# Side-chain replacements in a minibinder directed at a TIGR01244 family phosphatase

Target, a TIGR01244 family phosphatase from Hyphomicrobiales: MFFFRGSKPSIRKIDDRCSISGQIGVDDVKAIAEAGFKAIVCSRPDNEQSGQPAFADIAREARKHGLAAAHIPVSGFLTQSQAMRFRETMDAVDGPVLVYCLSGARAASLYSTYRK

Starting binder, 94 residues: EDILNELTEEEKKIFKEVLKDDFSDEEIDELINEAIKFAKKNDKYKSISNLSIYLADVFDLAVLTGSISEIIEAFYEDGEKGYEILKKFLKENQ

Modelled complex:
């Protein structure tokens, strides 16, 4: 992951509304905002791994740059409440959203539930 | 009612792309197949909207362990309990 290798996160565009990535850091948020994203959604539970940036720290930095931030942690399956919150988050944002987790796999799956 | 046909070839391709630096295509296929077998036998996962989410979570757990074989062994012992025990172990031993 980029935190252990010192590299920037690899962002993969799915479509005009959504891009996915693995774990981001607080220092990545400015560049994400400058790339034109309007929101960051974390689909990773806090404390999965030692040294993992807390979502609250990512969200605080996102707000400084005018980005919306939401936490929809995925662990095993998606509850109806989480699915509705993700839909509400996507519907409230006019523009591209970055969704991240550890590798991007959960982020991609979460977005596929929205595109239905 | 066949929840396991919800995973499209495009979704499988995305999983392989995202995880290509961690696992081979064969390892990813093996884990998909084992997780699908478990999901077919477990009423908890009969909701078809959750298969892709479940598999993505399993893959990220495999990334954290560094071993697909440990995840597959957890499915063999007691799928739900083995999977949850492994997740808890990883959290507590960081």
């Amino acid at each position: 992951m980029f935190f252990f290798r010192g590299s920037k996160p690899s962002i993969r565009k799915i479509d005009d509304r959504c891009s996915i990535s693995g774990q981001i850091g607080v220092d990545d948020v400015k560049a994400i905002a400058e790339a034109g994203f309007k929101a960051i959604v974390c689909s990773r539970p806090d404390n999965e791994q030692s040294g993992q940036p807390a979502f609250a720290d990512i969200a605080r930095e996102a707000r400084k740059h005018g980005l919306a931030a939401a936490h929809i942690p995925v662990s095993g399956f998606l509850t109806q409440s989480q699915a509705m919150r993700f839909r509400e988050t996507m519907d409230a944002v006019d523009g591209p959203v970055l969704v991240y987790c550890l590798s991007g796999a959960r982020a991609a799956s979460l977005y596929s539930t929205y595109r239905k | 009612e066949d929840i396991l046909n919800e995973l499209t070839e495009e979704e499988k391709k995305i999983f392989k792309e995202v995880l290509k630096d961690d696992f081979s295509d064969e390892e990813i296929d093996e884990l998909i197949n084992e997780a699908i077998k478990f999901a077919k036998k477990n009423d908890k996962y009969k909701s078809i909207s959750n298969l892709s989410i479940y598999l993505a979570d399993v893959f990220d757990l495999a990334v954290l362990t560094g071993s697909i074989s440990e995840i597959i062994e957890a499915f063999y012992e007691d799928g739900e309990k083995g999977y949850e025990i492994l997740k808890k172990f990883l959290k507590e031993n960081q």

The site comprised a target helix bearing Ala105, Arg106, Ser109 and Ser112, the preceding loop at Leu102 to Gly104, loops at Val74 to Leu78 and around Gln49, and a neighboring strand carrying Arg12. The binder approached it mainly through helices 1 and 3. All structures and binding changes described here were computed, and none was measured. Each step made replacements in the best design so far and was compared with that design.

## 1. Asn50Gln, Ser52Thr, Lys87Phe and Gln94Trp

In the starting binder, Asn50 lay against target Phe77 and hydrogen-bonded to the backbone of target Leu78. Ser52 and Lys87 formed hydrogen bonds with target Ser109 and Ser75, respectively, while Gln94 grazed target Glu48 and Gln49.

Predicted binding was reduced, and the starting design was retained. The variant could not be placed reliably on the target. Exchanging polar side chains for aromatic ones may have cost hydrogen bonding, but no single replacement could be blamed.

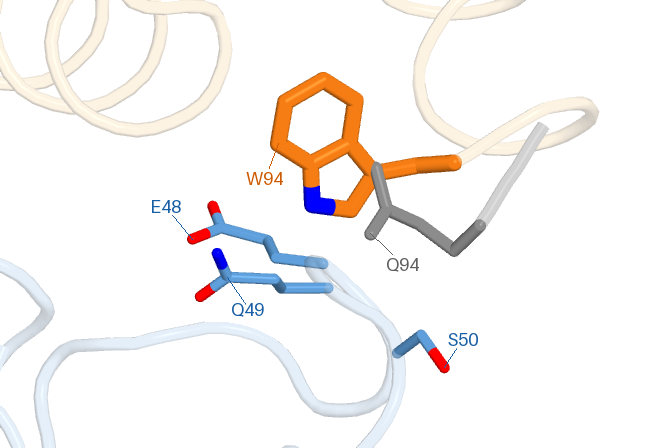
Gln94Trp near target Glu48, Gln49 and Ser50, overlaid on the earlier design's pose, with the old side chain gray, the new one orange and target residues blue. Dashes in these pictures mark polar contacts in a single prediction; the text goes by what most predictions agree on, which may be fewer bonds.

## 2. Tyr54Phe

Binder Tyr54, in helix 3, made only marginal contact with target Gly76.

Removing its hydroxyl group improved predicted binding, and this variant became the best design so far. Phe54 remained just as peripheral. Elsewhere, binder Glu11 gained a salt bridge with target Lys116, and binder Leu64 lost its packing against target Glu48. The local contacts did not explain the gain, which may have been indirect.

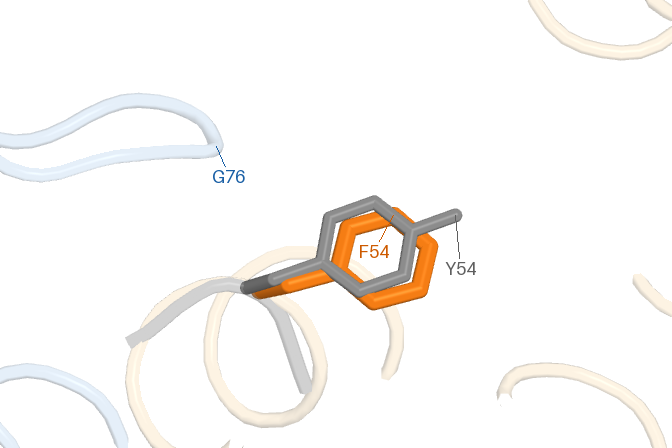
Tyr54Phe beside target Gly76.

## 3. Ile14Tyr, Phe15Asn, Ile53Thr and Leu90Gln

Binder Ile53 sat among target Val74, Phe77, Leu78 and Ser109, and Phe15 rested on target Ala105. Binder Ile14 lightly touched target Ile14, Ile20 and Ala108, whereas Leu90 had no consistent partner.

The combination was predicted to be strongly deleterious and was discarded. No dependable bound arrangement emerged. Smaller, polar residues at positions 15 and 53 plausibly weakened hydrophobic packing in both contacting helices.

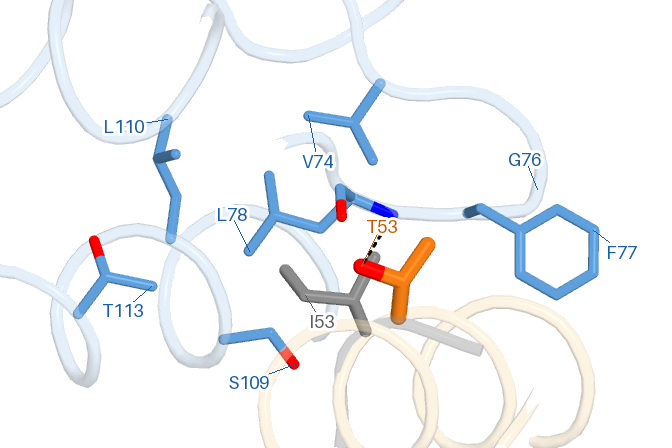
Ile53Thr among target Val74, Phe77, Leu78, Ser109 and Leu110.

## 4. Phe15Tyr, Asn50Phe, Asp57Gln and Leu64Lys

Binder Asp57 lay along target Ser75 and Gly76, hydrogen-bonded to the Gly76 backbone and formed a salt bridge with target Arg106. Phe15 contacted target Ala105, Leu64 met target Gln49 and Leu102, and Asn50 now only skimmed target Thr113.

Computed binding went down sharply, so the set was dropped. The binder's position became uncertain. The set removed a negative charge and made two hydrophobic contact residues more polar, and these effects could not be separated here.

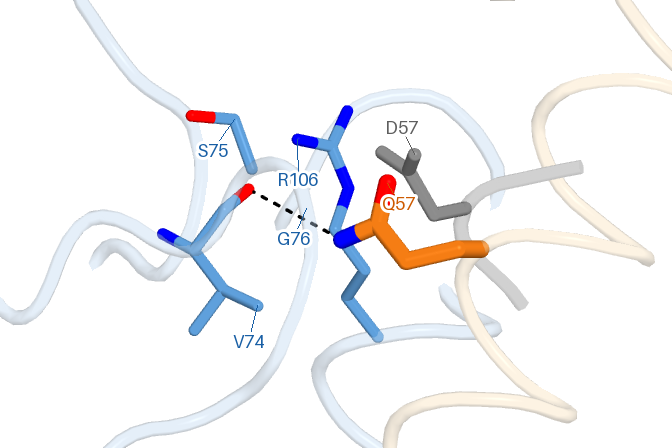
Asp57Gln near target Val74, Ser75, Gly76 and Arg106.

## 5. Phe15Val

The ring of binder Phe15 extended from helix 1 to target Ala105.

Predicted affinity was much lower with valine, and Phe15 was kept. The modelled complex was too uncertain to assign contacts. Although hydrophobic, valine is short and branched near the backbone, and it probably could not cover the surface that the ring had reached.

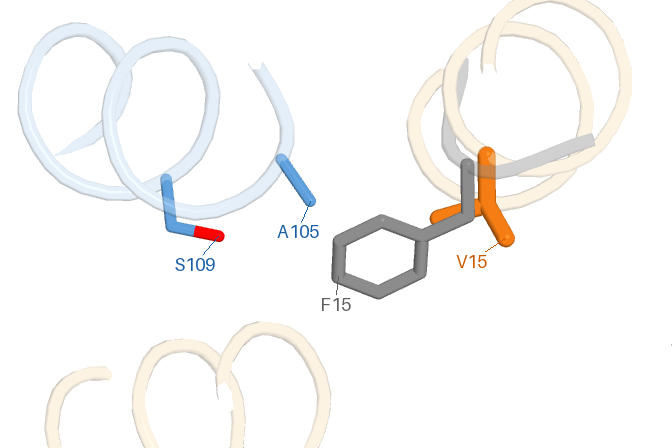
Phe15Val beside target Ala105 and Ser109.

## 6. Leu64Phe

Binder Leu64, in helix 3, was in contact with target Gln49 and Leu102.

Phenylalanine was predicted to destabilize the complex severely and was not adopted. No well-defined binding mode was obtained. A rigid aromatic ring may have fitted between these two target loops less readily than leucine did.

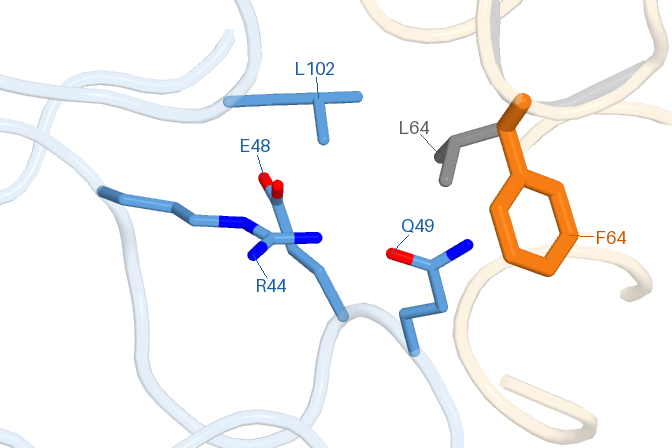
Leu64Phe, overlaid on the earlier design's pose, near target Arg44, Glu48, Gln49 and Leu102.

## 7. Val18Asp, Asn50Asp, Ile53Met and Leu90Gln

Binder Val18 covered target Ser103, Gly104 and Ala105, and Ile53 occupied the patch formed by target Val74, Phe77, Leu78 and Ser109. Asn50 grazed target Thr113, while Leu90 lacked a stable contact.

Predicted binding was greatly reduced, and none of these replacements was retained. The variant had no reliable placement. Burying a carboxylate where Val18 had packed could have been costly, although the result did not isolate that change.

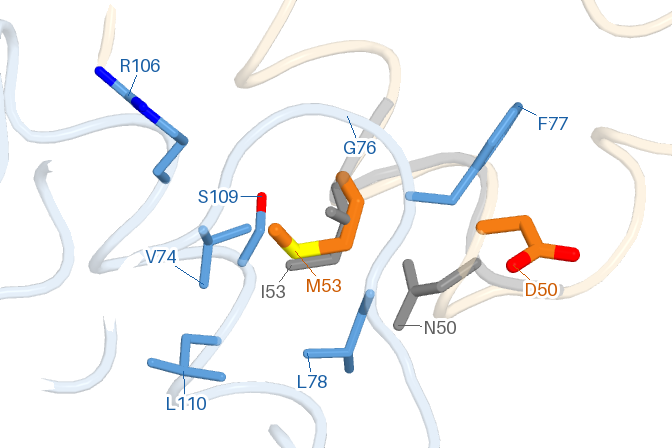
Ile53Met and Asn50Asp near target Val74, Phe77, Leu78, Arg106 and Ser109.

## 8. Asp57Gln

This replacement was now made alone. Binder Asp57 had contacted the target's Ser75–Gly76 loop and paired with target Arg106.

Computed binding went down steeply, and Asp57 stayed. Gln57 preserved the loop contacts, including the backbone hydrogen bond, and lay against Arg106 without a salt bridge. Binder Glu11 also lost its hydrogen bond to target Ser112, and binder Ile53 its packing on target Phe77. Glutamine apparently gave up the charge pair without supplying enough in return.

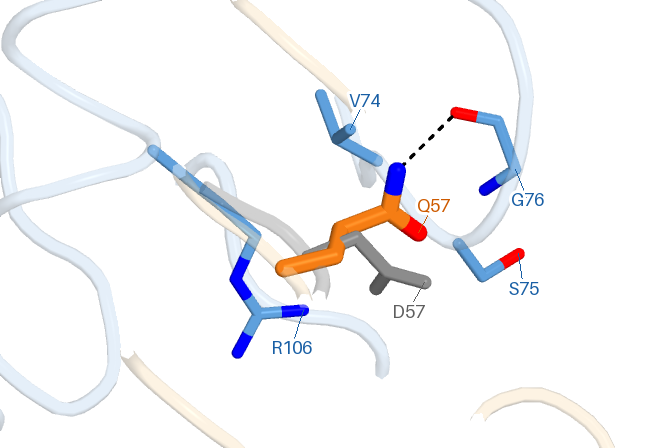
Asp57Gln with target Val74, Ser75, Gly76 and Arg106.

## 9. Asp60His

Binder Asp60 nestled against target Leu102 and Arg106, with a hydrogen bond to target Ser103 and a salt bridge to Arg106.

Histidine was predicted to be highly deleterious and was rejected. Its contacts could not be established. A small carboxylate suits a site lined by hydrogen-bond donors and an arginine, and the larger, mostly neutral imidazole probably matched neither its shape nor its charge.

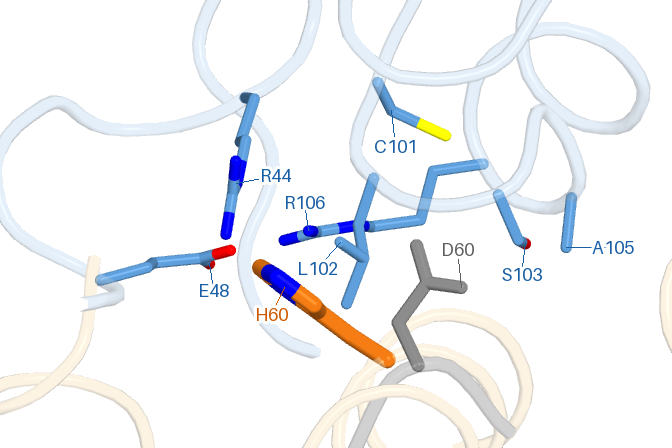
Asp60His, overlaid on the earlier design's pose, near target Leu102, Ser103, Ala105 and Arg106.

## 10. Ser52Asn, Asp57Pro, Asp60Glu and Lys91Arg

Binder Asp57 and Asp60 both paired with target Arg106. Ser52 hydrogen-bonded to target Ser109, and Lys91 had no persistent contact.

Predicted affinity was far lower, leaving the best design so far as it was. No credible bound structure resulted. Proline may have distorted helix 3, and the longer glutamate may have misplaced the carboxylate at position 60, but neither was tested alone.

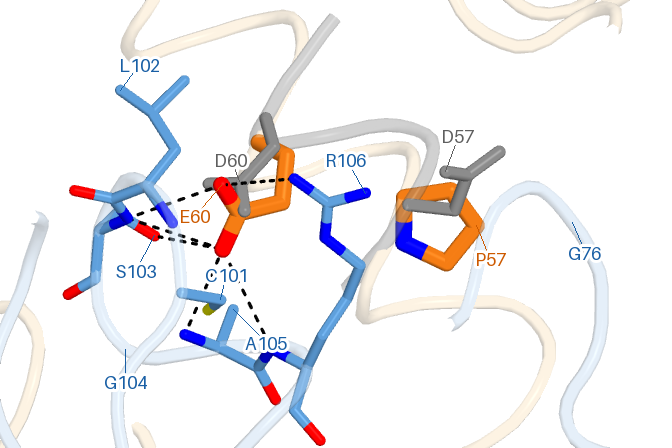
Asp60Glu and Asp57Pro near target Gly76, Leu102, Ser103 and Arg106.

## 11. Phe15Tyr

A hydroxyl group was added to the binder ring that rested on target Ala105.

This was predicted to destabilize the complex markedly, and Phe15 again remained. The bound orientation was unresolved. The hydroxyl may have been crowded or buried without a partner. Together with step 5, this suggested a preference for a large, fully nonpolar side chain.

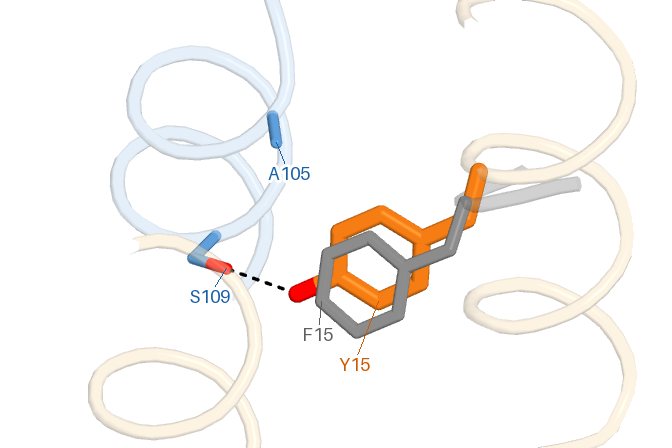
Phe15Tyr beside target Ala105 and Ser109.

## 12. Phe38Tyr, Phe54Tyr, Asp57Arg and Leu86Ala

Binder Phe38 and Leu86 had no regular contact with the target, and Phe54 just reached target Gly76. Asp57 bridged that loop and target Arg106.

Predicted binding was reduced, and the variant was set aside. The binder shifted on the target. Arg57 formed a salt bridge with target Glu48 and a hydrogen bond to the target Ser75 backbone, but lay against the like-charged Arg106. Helix 1 gained packing on target Ala108 and Arg115, while binder Glu11, Val18 and Asp60 each lost an interaction. Charge repulsion may have contributed, as may the reversal of step 2.

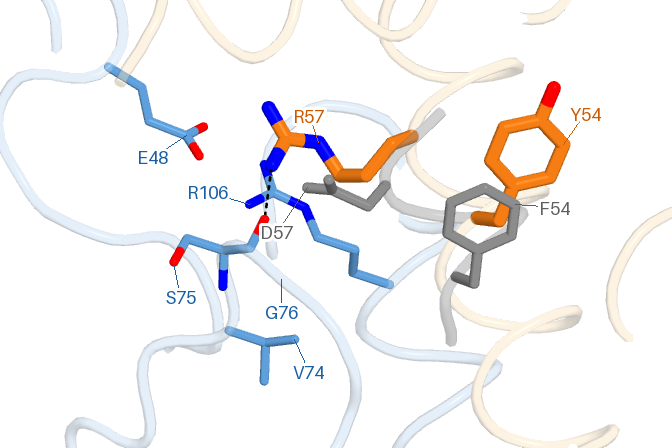
Asp57Arg and Phe54Tyr near target Glu48, Ser75, Gly76 and Arg106.

## 13. Asn50Gln, Ile53Met, Ala56Gly and Asp57Tyr

All four positions lay in binder helix 3. Asn50 skimmed target Thr113, Ile53 filled the patch around target Val74 and Leu78, and Ala56 contacted target Ala105 and Arg106. Asp57 joined target Gly76 and Arg106.

The set was predicted to be beneficial and became the best design so far. Gln50 lay against target Phe77 and Leu78 and hydrogen-bonded to the Leu78 backbone. Met53 exchanged Phe77 for target Leu110 and Thr113, Gly56 made a backbone hydrogen bond to target Ser109, and Tyr57 covered target Ser75 and Gly76. Binder Asp60 added a hydrogen bond to the target Leu102 backbone, although binder Val18 lost contact with Ala105.

The salt bridge at position 57 was therefore dispensable in this combination. Broader packing and new hydrogen bonds may have compensated, but no one replacement could be credited.

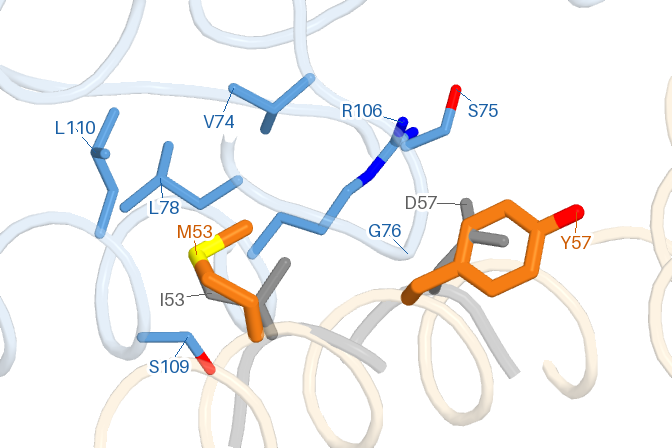
Ile53Met and Asp57Tyr among target Val74, Ser75, Gly76, Leu78, Arg106 and Leu110.

## 14. Ile14Leu, Ser49Ala, Ser52Asn and Ile68Val

Binder Ile14 now packed against target Ile14, and binder Ser49 against target Thr113. Ser52 hydrogen-bonded to target Ser109 and Ser112, while Ile68 had no lasting contact.

Computed binding went up, and all four replacements were carried forward. Leu14 additionally reached target Ala108, and Asn52 both packed against and hydrogen-bonded to Ser109. Ala49 made only light contact, and Val68 had no steady partner. Binder Phe15, Val18 and Lys20 gained packing on target Ala108, Ile20 and Arg12, respectively, though a few contacts were lost, including that between binder Glu11 and Ser112. Closer seating of helix 1 was a plausible explanation for the collective gain.

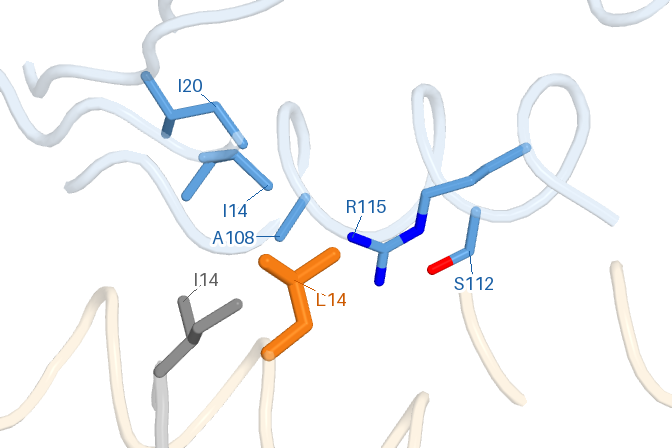
Ile14Leu near target Ile14, Ile20, Ala108, Ser112 and Arg115.

## 15. Leu64Tyr

By this stage, binder Leu64 packed only against target Gln49.

Predicted affinity was lower with tyrosine, so leucine was kept. Tyr64 reached both Gln49 and target Leu102, and binder Gly56 recovered a backbone hydrogen bond to target Ser109 that had lapsed. These added contacts did not explain the decline, but step 6 had also disfavored an aromatic ring here.

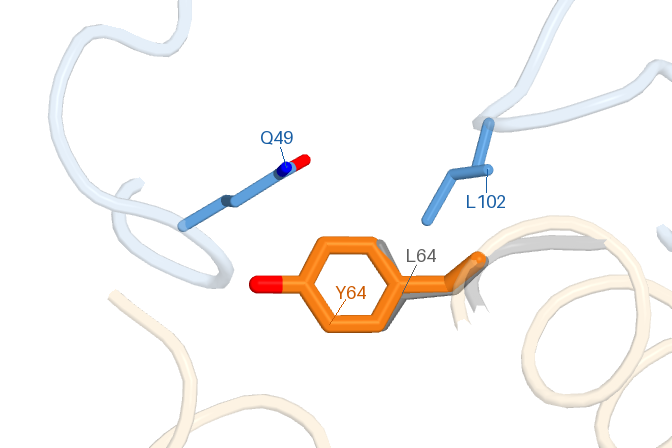
Leu64Tyr beside target Gln49 and Leu102.

## 16. Phe15Tyr, Val18Leu, Met53Asn and Gly56Val

Binder Phe15 contacted target Ala105 and Ala108, and Val18 met target Ile20 and Gly104. Met53 spanned target Val74, Leu78, Arg106, Ser109 and Leu110, while Gly56 lightly touched the target helix.

Predicted binding was drastically reduced, and the variant was discarded. It could not be positioned with confidence. Phe15Tyr had already been deleterious alone in an earlier design, and polarity at position 53 or crowding at 18 and 56 may have added to the loss.

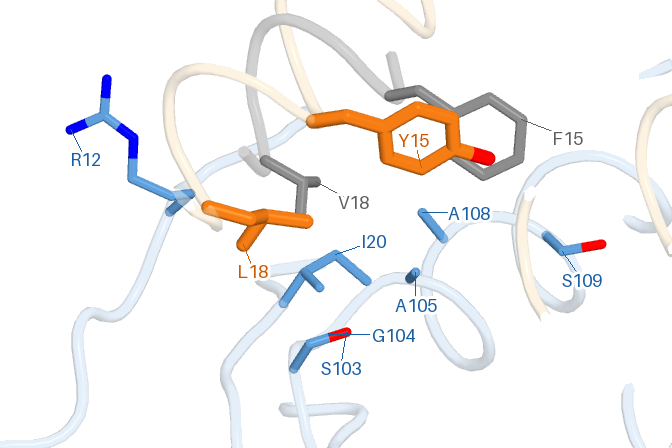
Val18Leu and Phe15Tyr near target Ile20, Gly104, Ala105 and Ala108.

## The resulting design and the target's preferences

The best design overall came from step 14: EDILNELTEEEKKLFKEVLKDDFSDEEIDELINEAIKFAKKNDKYKSIAQLNMFLGYVFDLAVLTGSVSEIIEAFYEDGEKGYEILKKFLKENQ

It carried Ile14Leu, Ser49Ala, Asn50Gln, Ser52Asn, Ile53Met, Tyr54Phe, Ala56Gly, Asp57Tyr and Ile68Val. Its predicted binding was much improved over the start, and its interface was modelled with confidence.

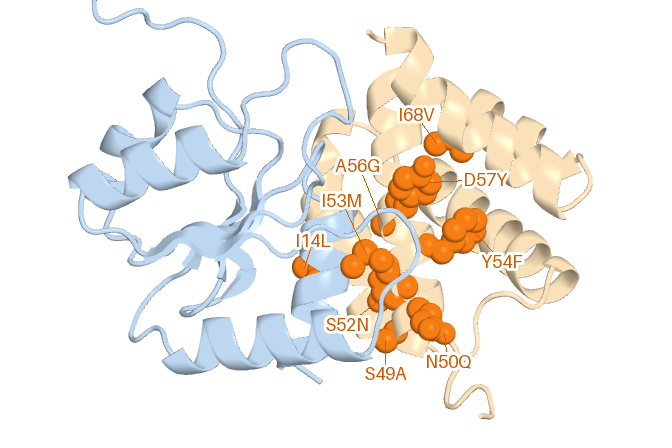
The whole final complex, with the target pale blue, the binder pale orange and side chains that differ from the start as orange spheres.

In binder helix 1, the predictions favored a nonpolar face of Leu14, Phe15 and Val18 against target Ile14, Ile20, Gly104, Ala105 and Ala108. It was flanked by salt bridges from binder Glu11 to target Lys116 and from binder Asp21 to target Arg12.

In helix 3, they favored a small acid, Asp60, engaging target Arg106 and the backbone around Leu102 and Ser103, and a hydrophobic residue such as Met53 against target Val74, Leu78 and Leu110. The amides Gln50 and Asn52 supplied hydrogen bonds to the target Leu78 backbone and Ser109, while Tyr57, next to a minimal Gly56, covered target Ser75 and Gly76. Support for these new residues came only from combinations, whereas Phe54 was favored on its own.

Single replacements argued against valine or tyrosine at binder position 15, glutamine at 57, histidine at 60 and aromatic rings at 64. With less certainty, the predictions also disfavored polar residues at 18 and 53, and proline or a positive charge at 57, beside target Arg106.